# Swapping side chains on a minibinder for a UPF0260 protein

The target is U91I_02335, a UPF0260 family protein from Alphaproteobacteria. The binding site includes its strand from Thr34 to Asp37, the neighboring loops, and a helix running from Glu135 to Lys140.

Target sequence: MVDAPYWKTKTLEQMSPTEWESLCDGCGKCCVFTLEDADNGQLYRTDVACKLLDGKTGLCSDYANRKKHVPDCVKLTPKKVPKLDWLPTTCAYRLVANGEDLRWWHPLVSGDPKTVHVANASVRNKTRPQGRMKEAGLMKRIVQWPDPLDKPPKGYKRKRSKS

Starting binder, 85 residues: DERELRRFLEIKDEFERYVDERLERDDLRVRSREIFFEDGNYYKVIVGRNEDNGTQRNYFFLVRESDDDDDDEFDFRELRLRRIR

Modelled complex:
């Protein structure tokens, strides 16, 4: 019998640190400023990125020290994830917590770290830094983030799984 | 569009009353108001300070078309900034 992937057989609490960090698809959607309807929780995401988000990679530029620069940054933990209803619906941590499978574009599924971008699931190259923008200016930057592609684009070829 | 602007002005007083009612619940001193209209939506941003402890607070409001199936009217909504991403 071929062993099932760890995200199908383990709870979030059972994952090693390496397995935990590997679940992140690098989409960057949790690192854009987001407004929330005070009554019903509807989210209005902006295209303005946290000062630590590298817009070219979609990754945090100083992940280890992020709380020093951004005190309000949430460290995702297995206990917190089920309670964080503002996570993107495509977030791997949210999917696994809900018993769902990873999407086709997830690097663990595709073998290619770029598929999150190919699927239009990431903010890479679609954000601007906060710079000197005051919070009041964020209302002018509310944008629609489209749903990711359900299937690989026609003609897309997977990379060979090789280190 | 002149029609869009006229419709907006018709609801402006009601929206301002909604905003003022919300602000009355907090003990704050208004420092600034910014109002803008963009892509069919009226937004209002208010910066205030709590008079007791001096902390600053931003208030975000919008007017949007109602999501109800049988309703062409506008909703007044308060938004808040999520800082935790």
């Amino acid at each position: 019998m071929v062993d099932a992937p760890y995200w199908k057989t383990k709870t979030l609490e059972q994952m090693s640190p390496t397995e935990w960090e590997s679940l992140c698809d690098g989409c960057g959607k949790c690192c854009v400023f987001t407004l929330e309807d005070a009554d019903n929780g509807q989210l209005y995401r902006t295209d303005v990125a946290c000062k630590l988000l590298d817009g070219k990679t979609g990754l945090c530029s100083d992940y280890a020290n992020r709380k020093k620069h951004v005190p309000d940054c949430v460290k995702l933990t297995p206990k917190k994830v089920p309670k964080l209803d503002w996570l993107p619906t495509t977030c791997a941590y949210r999917l696994v917590a809900n018993g769902e499978d990873l999407r086709w574009w997830h690097p663990l599924v595709s073998g290619d770290p770029k598929t999150v971008h190919v699927a239009n699931a990431s903010v890479r190259n679609k954000t601007r830094p906060q710079g000197r923008m005051k919070e009041a200016g964020l209302m002018k930057r509310i944008v629609q983030w489209p749903d990711p592609l359900d299937k690989p684009p026609k003609g897309y070829k997977r990379k060979r799984s090789k280190s | 569009d002149e029609r869009e602007l006229r419709r907006f002005l018709e609801i402006k007083d009601e929206f301002e009353r909604y905003v003022d009612e919300r602000l009355e619940r907090d003990d704050l001193r208004v420092r600034s108001r910014e109002i803008f209209f963009e892509d069919g939506n009226y937004y209002k941003v208010i910066v205030g300070r709590n008079e007791d402890n001096g902390t600053q607070r931003n208030y975000f409001f919008l007017v949007r078309e109602s999501d109800d199936d049988d309703d062409d009217e506008f909703d007044f909504r308060e938004l808040r900034l999520r800082r935790i991403r």

Every structure and outcome here is computed, with no binding measurements behind it. Each mutant carries swaps in the binder and is compared with the parent, the best design so far.

## 1. Does predicted binding rise with Glu38 to Gly, Glu78 to Asp, Arg80 to Tyr and Arg83 to Gln?

No, it falls sharply, and no reliable complex emerges. In the parent, Glu78 and Arg80 pair backbones with target Ala38 and Glu36, Arg83 forms salt bridges with target Asp72 and Glu135, and Glu38 hardly participates. Removing arginines from this acidic surface may hurt, but no swap is isolated.

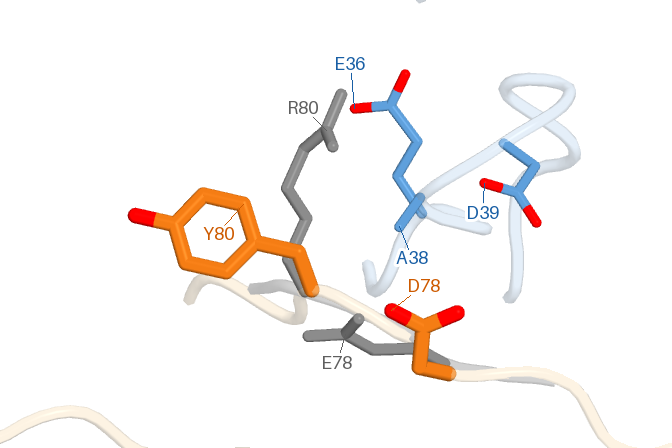
Arg80 to Tyr and Glu78 to Asp on the parent's pose, with old side chains gray, new ones orange, and target Glu36, Ala38 and Asp39 blue. Only one of the repeated predictions is pictured each time, with dashes for its possible hydrogen bonds; only those that persist from model to model count as bonds in the text.

## 2. Which is predicted to bind better, the parent or a mutant with Phe60 to Met, Glu78 to Pro, Leu79 to Lys and Arg83 to Tyr?

The parent, by far. Its Phe60 and Leu79 both rest on target Leu35 and Met139, while the mutant has no dependable pose. Lysine brings charge to that greasy patch, and proline lacks the backbone NH used in strand pairing, so either could contribute.

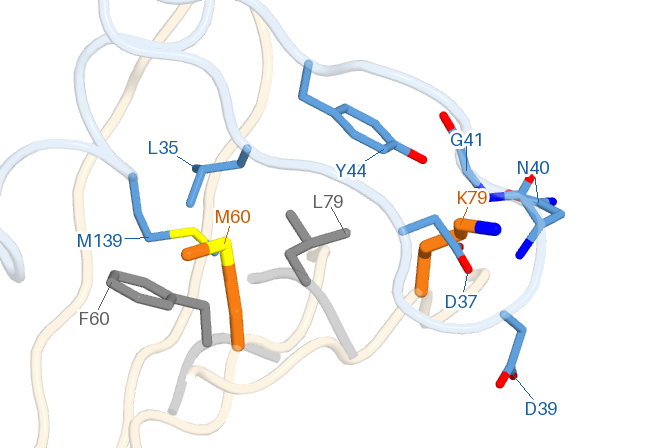
Leu79 to Lys and Phe60 to Met on the parent's pose, near target Leu35, Asp37, Tyr44 and Met139.

## 3. What does Phe60 to Tyr do to predicted binding?

It weakens it. The ring, on the binder's third strand, keeps target Glu135 and Met139 and gains a hydrogen bond to Glu135, but loses Leu35. The polar bond apparently does not repay the lost nonpolar packing.

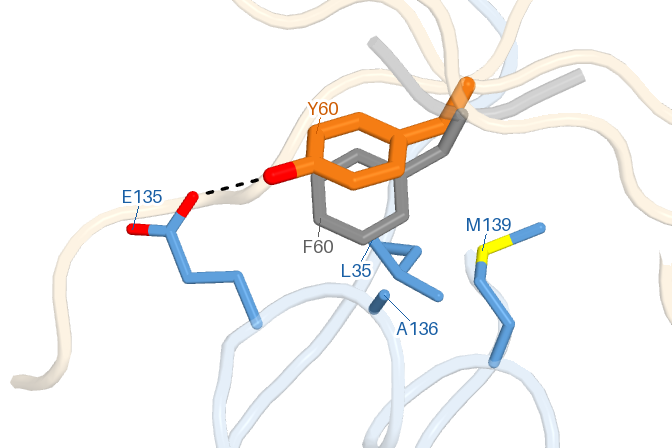
Phe60 to Tyr beside target Leu35, Glu135, Ala136 and Met139.

## 4. True or false: would Val45 to Thr impair recognition?

True, predicted recognition suffers. Val45, on the second strand, sits against target Ala136 and Met139, whereas threonine only grazes Met139. The two are similar in shape, so trading a methyl for a hydroxyl is the likely cost.

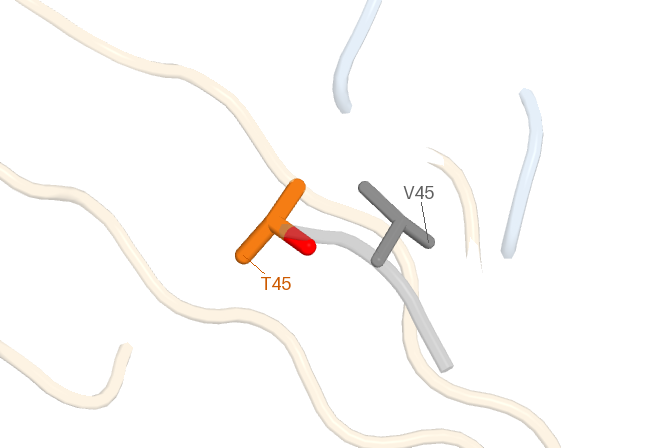
Val45 to Thr with the parent laid onto the new pose, and no target residue close enough to draw.

## 5. Do Tyr43 to Phe, Leu79 to Pro, Arg80 to Gln and Arg82 to Glu raise predicted binding?

No, it drops steeply, leaving no trustworthy pose. The parent's Tyr43 touches target Met139, and the other positions line the fourth strand, where Arg82 makes a salt bridge with target Glu36. Proline could distort that strand and glutamate could repel Glu36, though the effects cannot be separated.

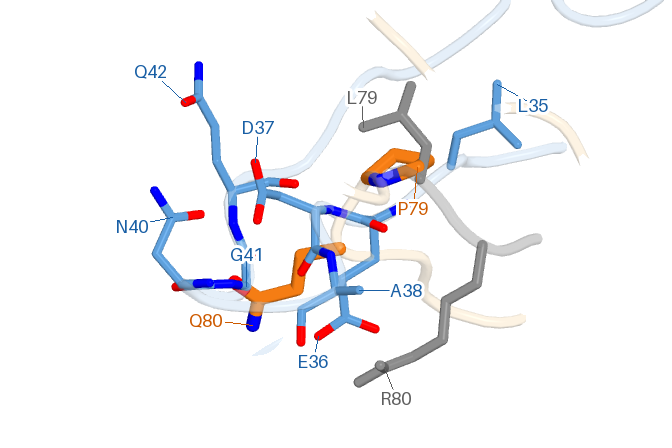
Leu79 to Pro and Arg80 to Gln on the parent's pose, along target Leu35 to Ala38.

## 6. How does a mutant with Val45 to Met, Asn58 to Asp, Phe61 to Pro and Arg80 to Lys rank against the parent?

The parent is predicted to bind far more strongly, and the mutant cannot be placed with confidence. Asn58 hydrogen-bonds to target Glu135, so aspartate could set like charges together. Phe61 only brushes target Met139, but proline there might disrupt the binder's own sheet.

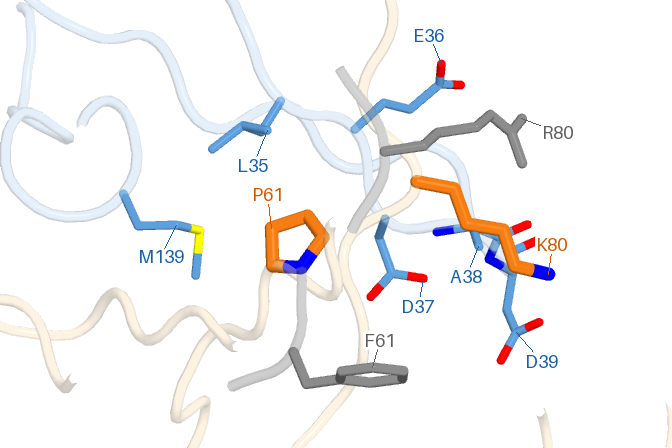
Arg80 to Lys and Phe61 to Pro on the parent's pose, near target Glu36, Ala38 and Met139.

## 7. What follows from Glu38 to Leu, Arg82 to Leu, Ile84 to Gly and Arg85 to Gln?

Predicted binding becomes stronger, and this mutant is the new parent. Leu82 gives up the salt bridge to target Glu36 but keeps its backbone bond to Thr34 and lies against Thr34, Glu36 and Trp86. In the tail, position 84 moves its backbone bond from target Val74 to Asp72, and position 85 leaves target Cys30 and Cys31 for Lys80. Leu38 stays peripheral.

Nonpolar packing and a more flexible tail may both help, but the credit belongs to the group.

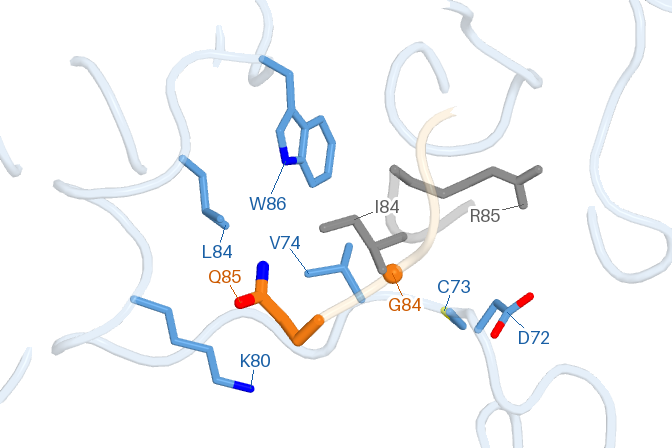
Arg85 to Gln and Ile84 to Gly, with the previous parent laid onto the new pose, near target Asp72, Val74 and Lys80.

## 8. Is it true that Leu79 to His, Arg80 to Tyr, Arg83 to Lys and Gln85 to Thr would impair recognition?

Yes, severely in the prediction, which yields no credible pose. The swaps disturb Leu79's nonpolar seat, Arg80's salt bridge to target Glu36, and Gln85's contact with target Lys80. Lysine preserves the charge at 83, though with less reach. Any of these might matter.

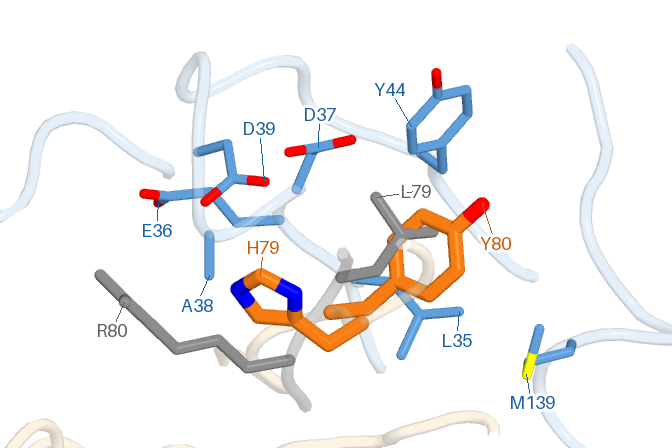
Arg80 to Tyr and Leu79 to His beside target Leu35, Glu36, Tyr44 and Met139.

## 9. Does predicted binding improve with Glu34 to Asp, Val47 to Ile, Glu51 to Arg and Arg77 to His?

No, it falls. The shorter Asp34 loses the salt bridge to target Lys140. His77 hydrogen-bonds to target Asp37, where arginine formed salt bridges with Asp37 and Asp39. Positions 47 and 51 make little or no contact either way, so the lost charge pairs are the likelier cause.

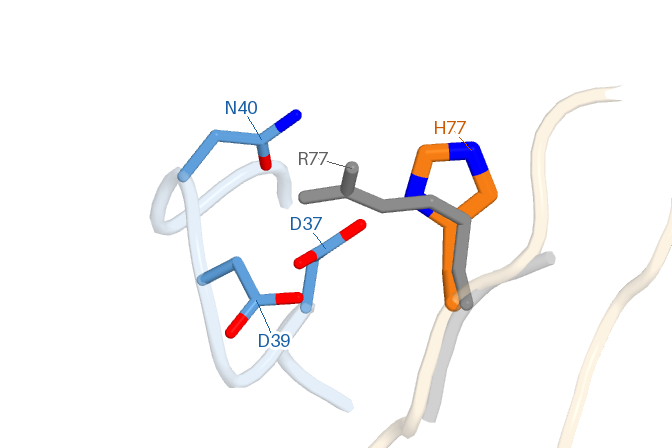
Arg77 to His near target Asp37, Asp39 and Asn40.

## 10. On the current parent, which ranks higher, the Val45 to Thr mutant or the unchanged sequence?

The parent is predicted to bind more strongly. This time threonine holds target Ala136 but loses Met139, and the binder's Phe60 slips off target Leu35. A hydroxyl again seems ill suited to this nonpolar spot.

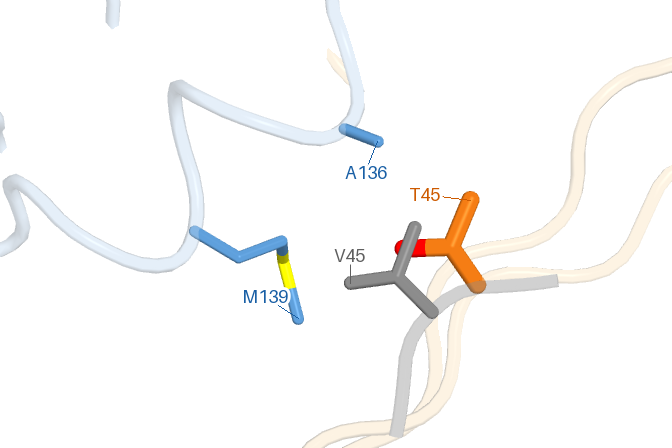
Val45 to Thr beside target Ala136 and Met139.

## 11. How do Lys44 to Phe, Asn58 to Ile, Phe60 to Leu and Leu82 to Met affect binding?

Predicted binding weakens. Ile58 drops the hydrogen bond to target Glu135, and the smaller Leu60 no longer reaches target Leu35 or Ala136. Met82 reproduces leucine's contacts, and position 44 remains marginal. Thinner packing is a plausible explanation, though no single swap can be blamed.

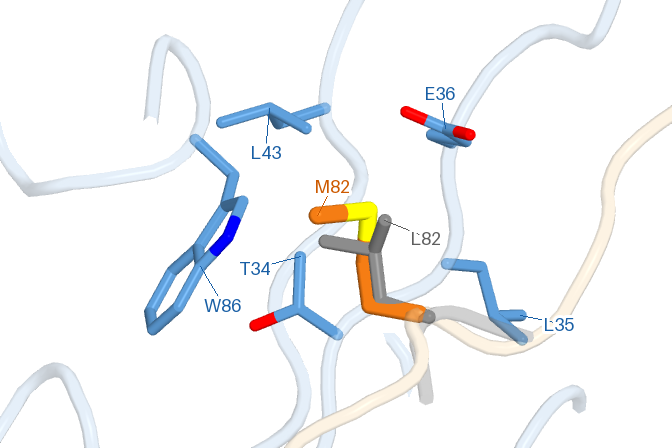
Leu82 to Met near target Thr34, Glu36 and Trp86.

## 12. Would Leu79 to Tyr impair recognition?

Yes, the predicted loss is large, with no convincing pose. Leu79 nestles among target Leu35, Glu36, Asp37, Tyr44 and Met139, where a bulky ring probably cannot fit. This lone swap suggests that position 79 may also have hurt the mutants carrying lysine, proline or histidine there.

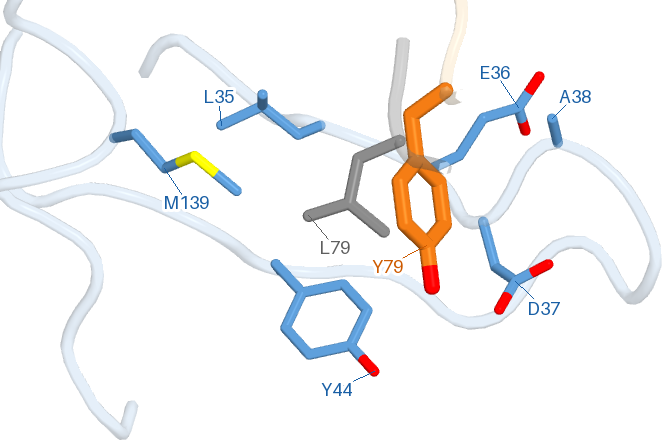
Leu79 to Tyr on the parent's pose, among target Leu35, Asp37, Tyr44 and Met139.

## 13. Does Leu81 to Val increase predicted binding?

No, it plunges, and the binder's placement becomes uncertain. Leu81 reaches from the fourth strand to target Phe33, Glu135 and Leu138. Valine is also nonpolar but is shorter, and probably leaves that space underfilled.

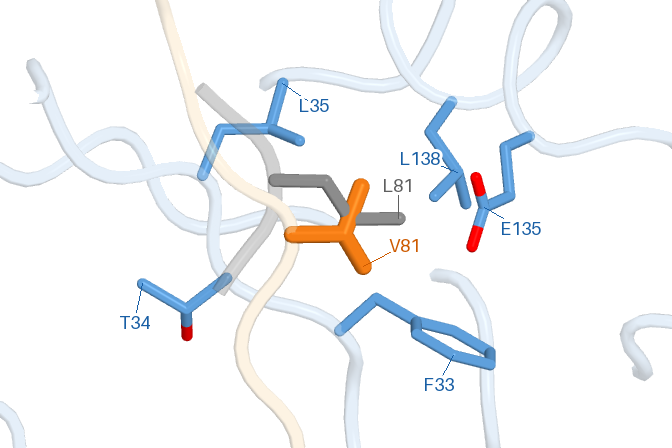
Leu81 to Val beside target Phe33, Leu35, Glu135 and Leu138.

## 14. Between the Asn58 to Val mutant and the parent, which binds more strongly?

The mutant appears stronger in the prediction and becomes the parent. Position 58 trades its hydrogen bond to target Glu135 for packing on Leu35, and the pose shifts. The binder's Arg31 now forms a salt bridge with Glu135 and its Ser32 meets target Lys134, while Phe60 leaves Leu35.

The gain may come from this whole rearrangement. Greasiness alone may not explain it, since Ile58 appeared in a weaker mutant, albeit with other swaps.

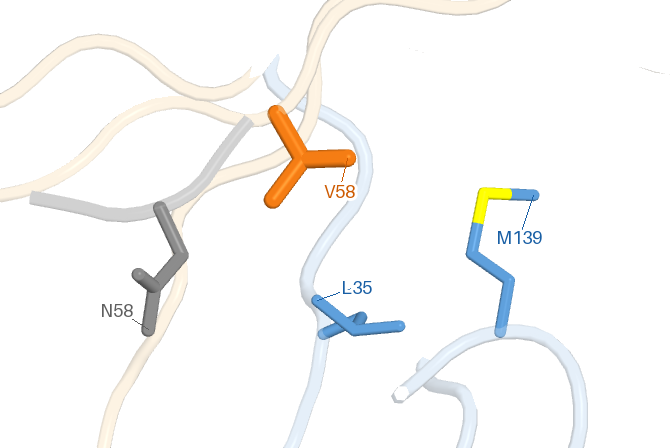
Asn58 to Val, with the previous parent laid onto the new pose, near target Leu35 and Met139.

## 15. What is the consequence of Glu34 to Met?

Predicted binding becomes much weaker, and no firm pose remains. Glu34, on the first strand, forms a salt bridge with target Lys140 and a hydrogen bond to the backbone of Gly137. Methionine offers length without the carboxylate these bonds presumably need.

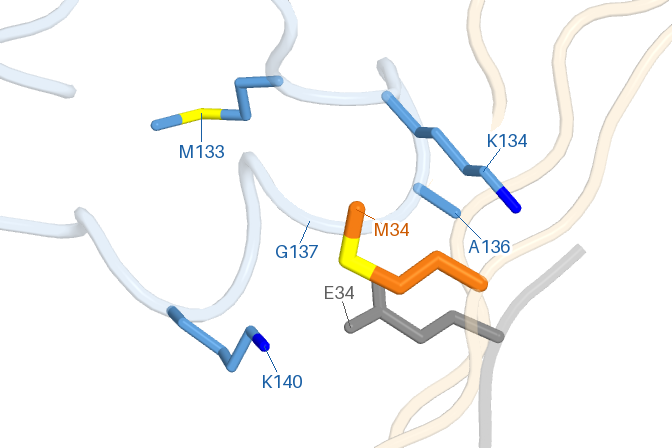
Glu34 to Met on the parent's pose, near target Lys134, Gly137 and Lys140.

## 16. True or false: would Val45 to Ala impair recognition?

True, according to the prediction. Valine covers target Ala136 and Met139, but alanine just skims Ala136, and the binder's Glu34 loses its salt bridge to target Lys140. Alongside threonine, this suggests that position 45 needs both bulk and nonpolar character.

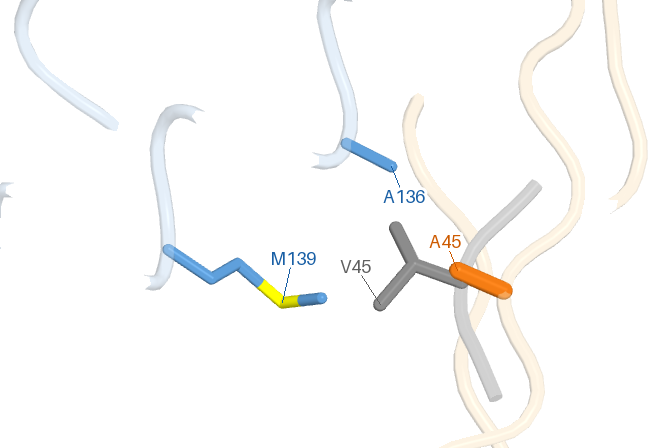
Val45 to Ala beside target Ala136 and Met139.

## What this target wants

The best design is mutant 14, carrying Leu38, Val58, Leu82, Gly84 and Gln85. It is predicted to bind far better than the start, with a confidently modelled interface.

Final sequence: DERELRRFLEIKDEFERYVDERLERDDLRVRSREIFFLDGNYYKVIVGRNEDNGTQRVYFFLVRESDDDDDDEFDFRELRLLRGQ

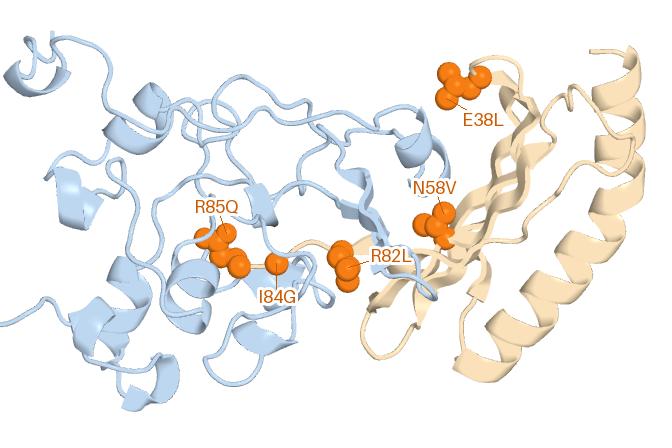
The final complex, with the target pale blue, the binder pale orange, and side chains that differ from the start as orange spheres.

The predictions favor a binder strand whose backbone, at positions 78, 80 and 82, pairs with target Ala38, Glu36 and Thr34. They favor well-fitted nonpolar side chains beside it: leucine at 79 and 81, valine at 45 and 58, and phenylalanine at 60, together covering target Phe33, Leu35, Ala136, Leu138 and Met139.

Around that core, the favored design matches charges, with Glu34 facing target Lys140 and arginines at 31, 77, 80 and 83 facing the target's acidic residues. Support for those arginines, and for Leu82, Gly84 and Gln85, comes only from contacts and grouped swaps.

The predictions argue against a hydroxyl at 45 or 60, a smaller side chain at 45 or 81, a bulky ring at 79, and losing the charge at 34. Prolines in the strands look risky too, though they were never tried alone.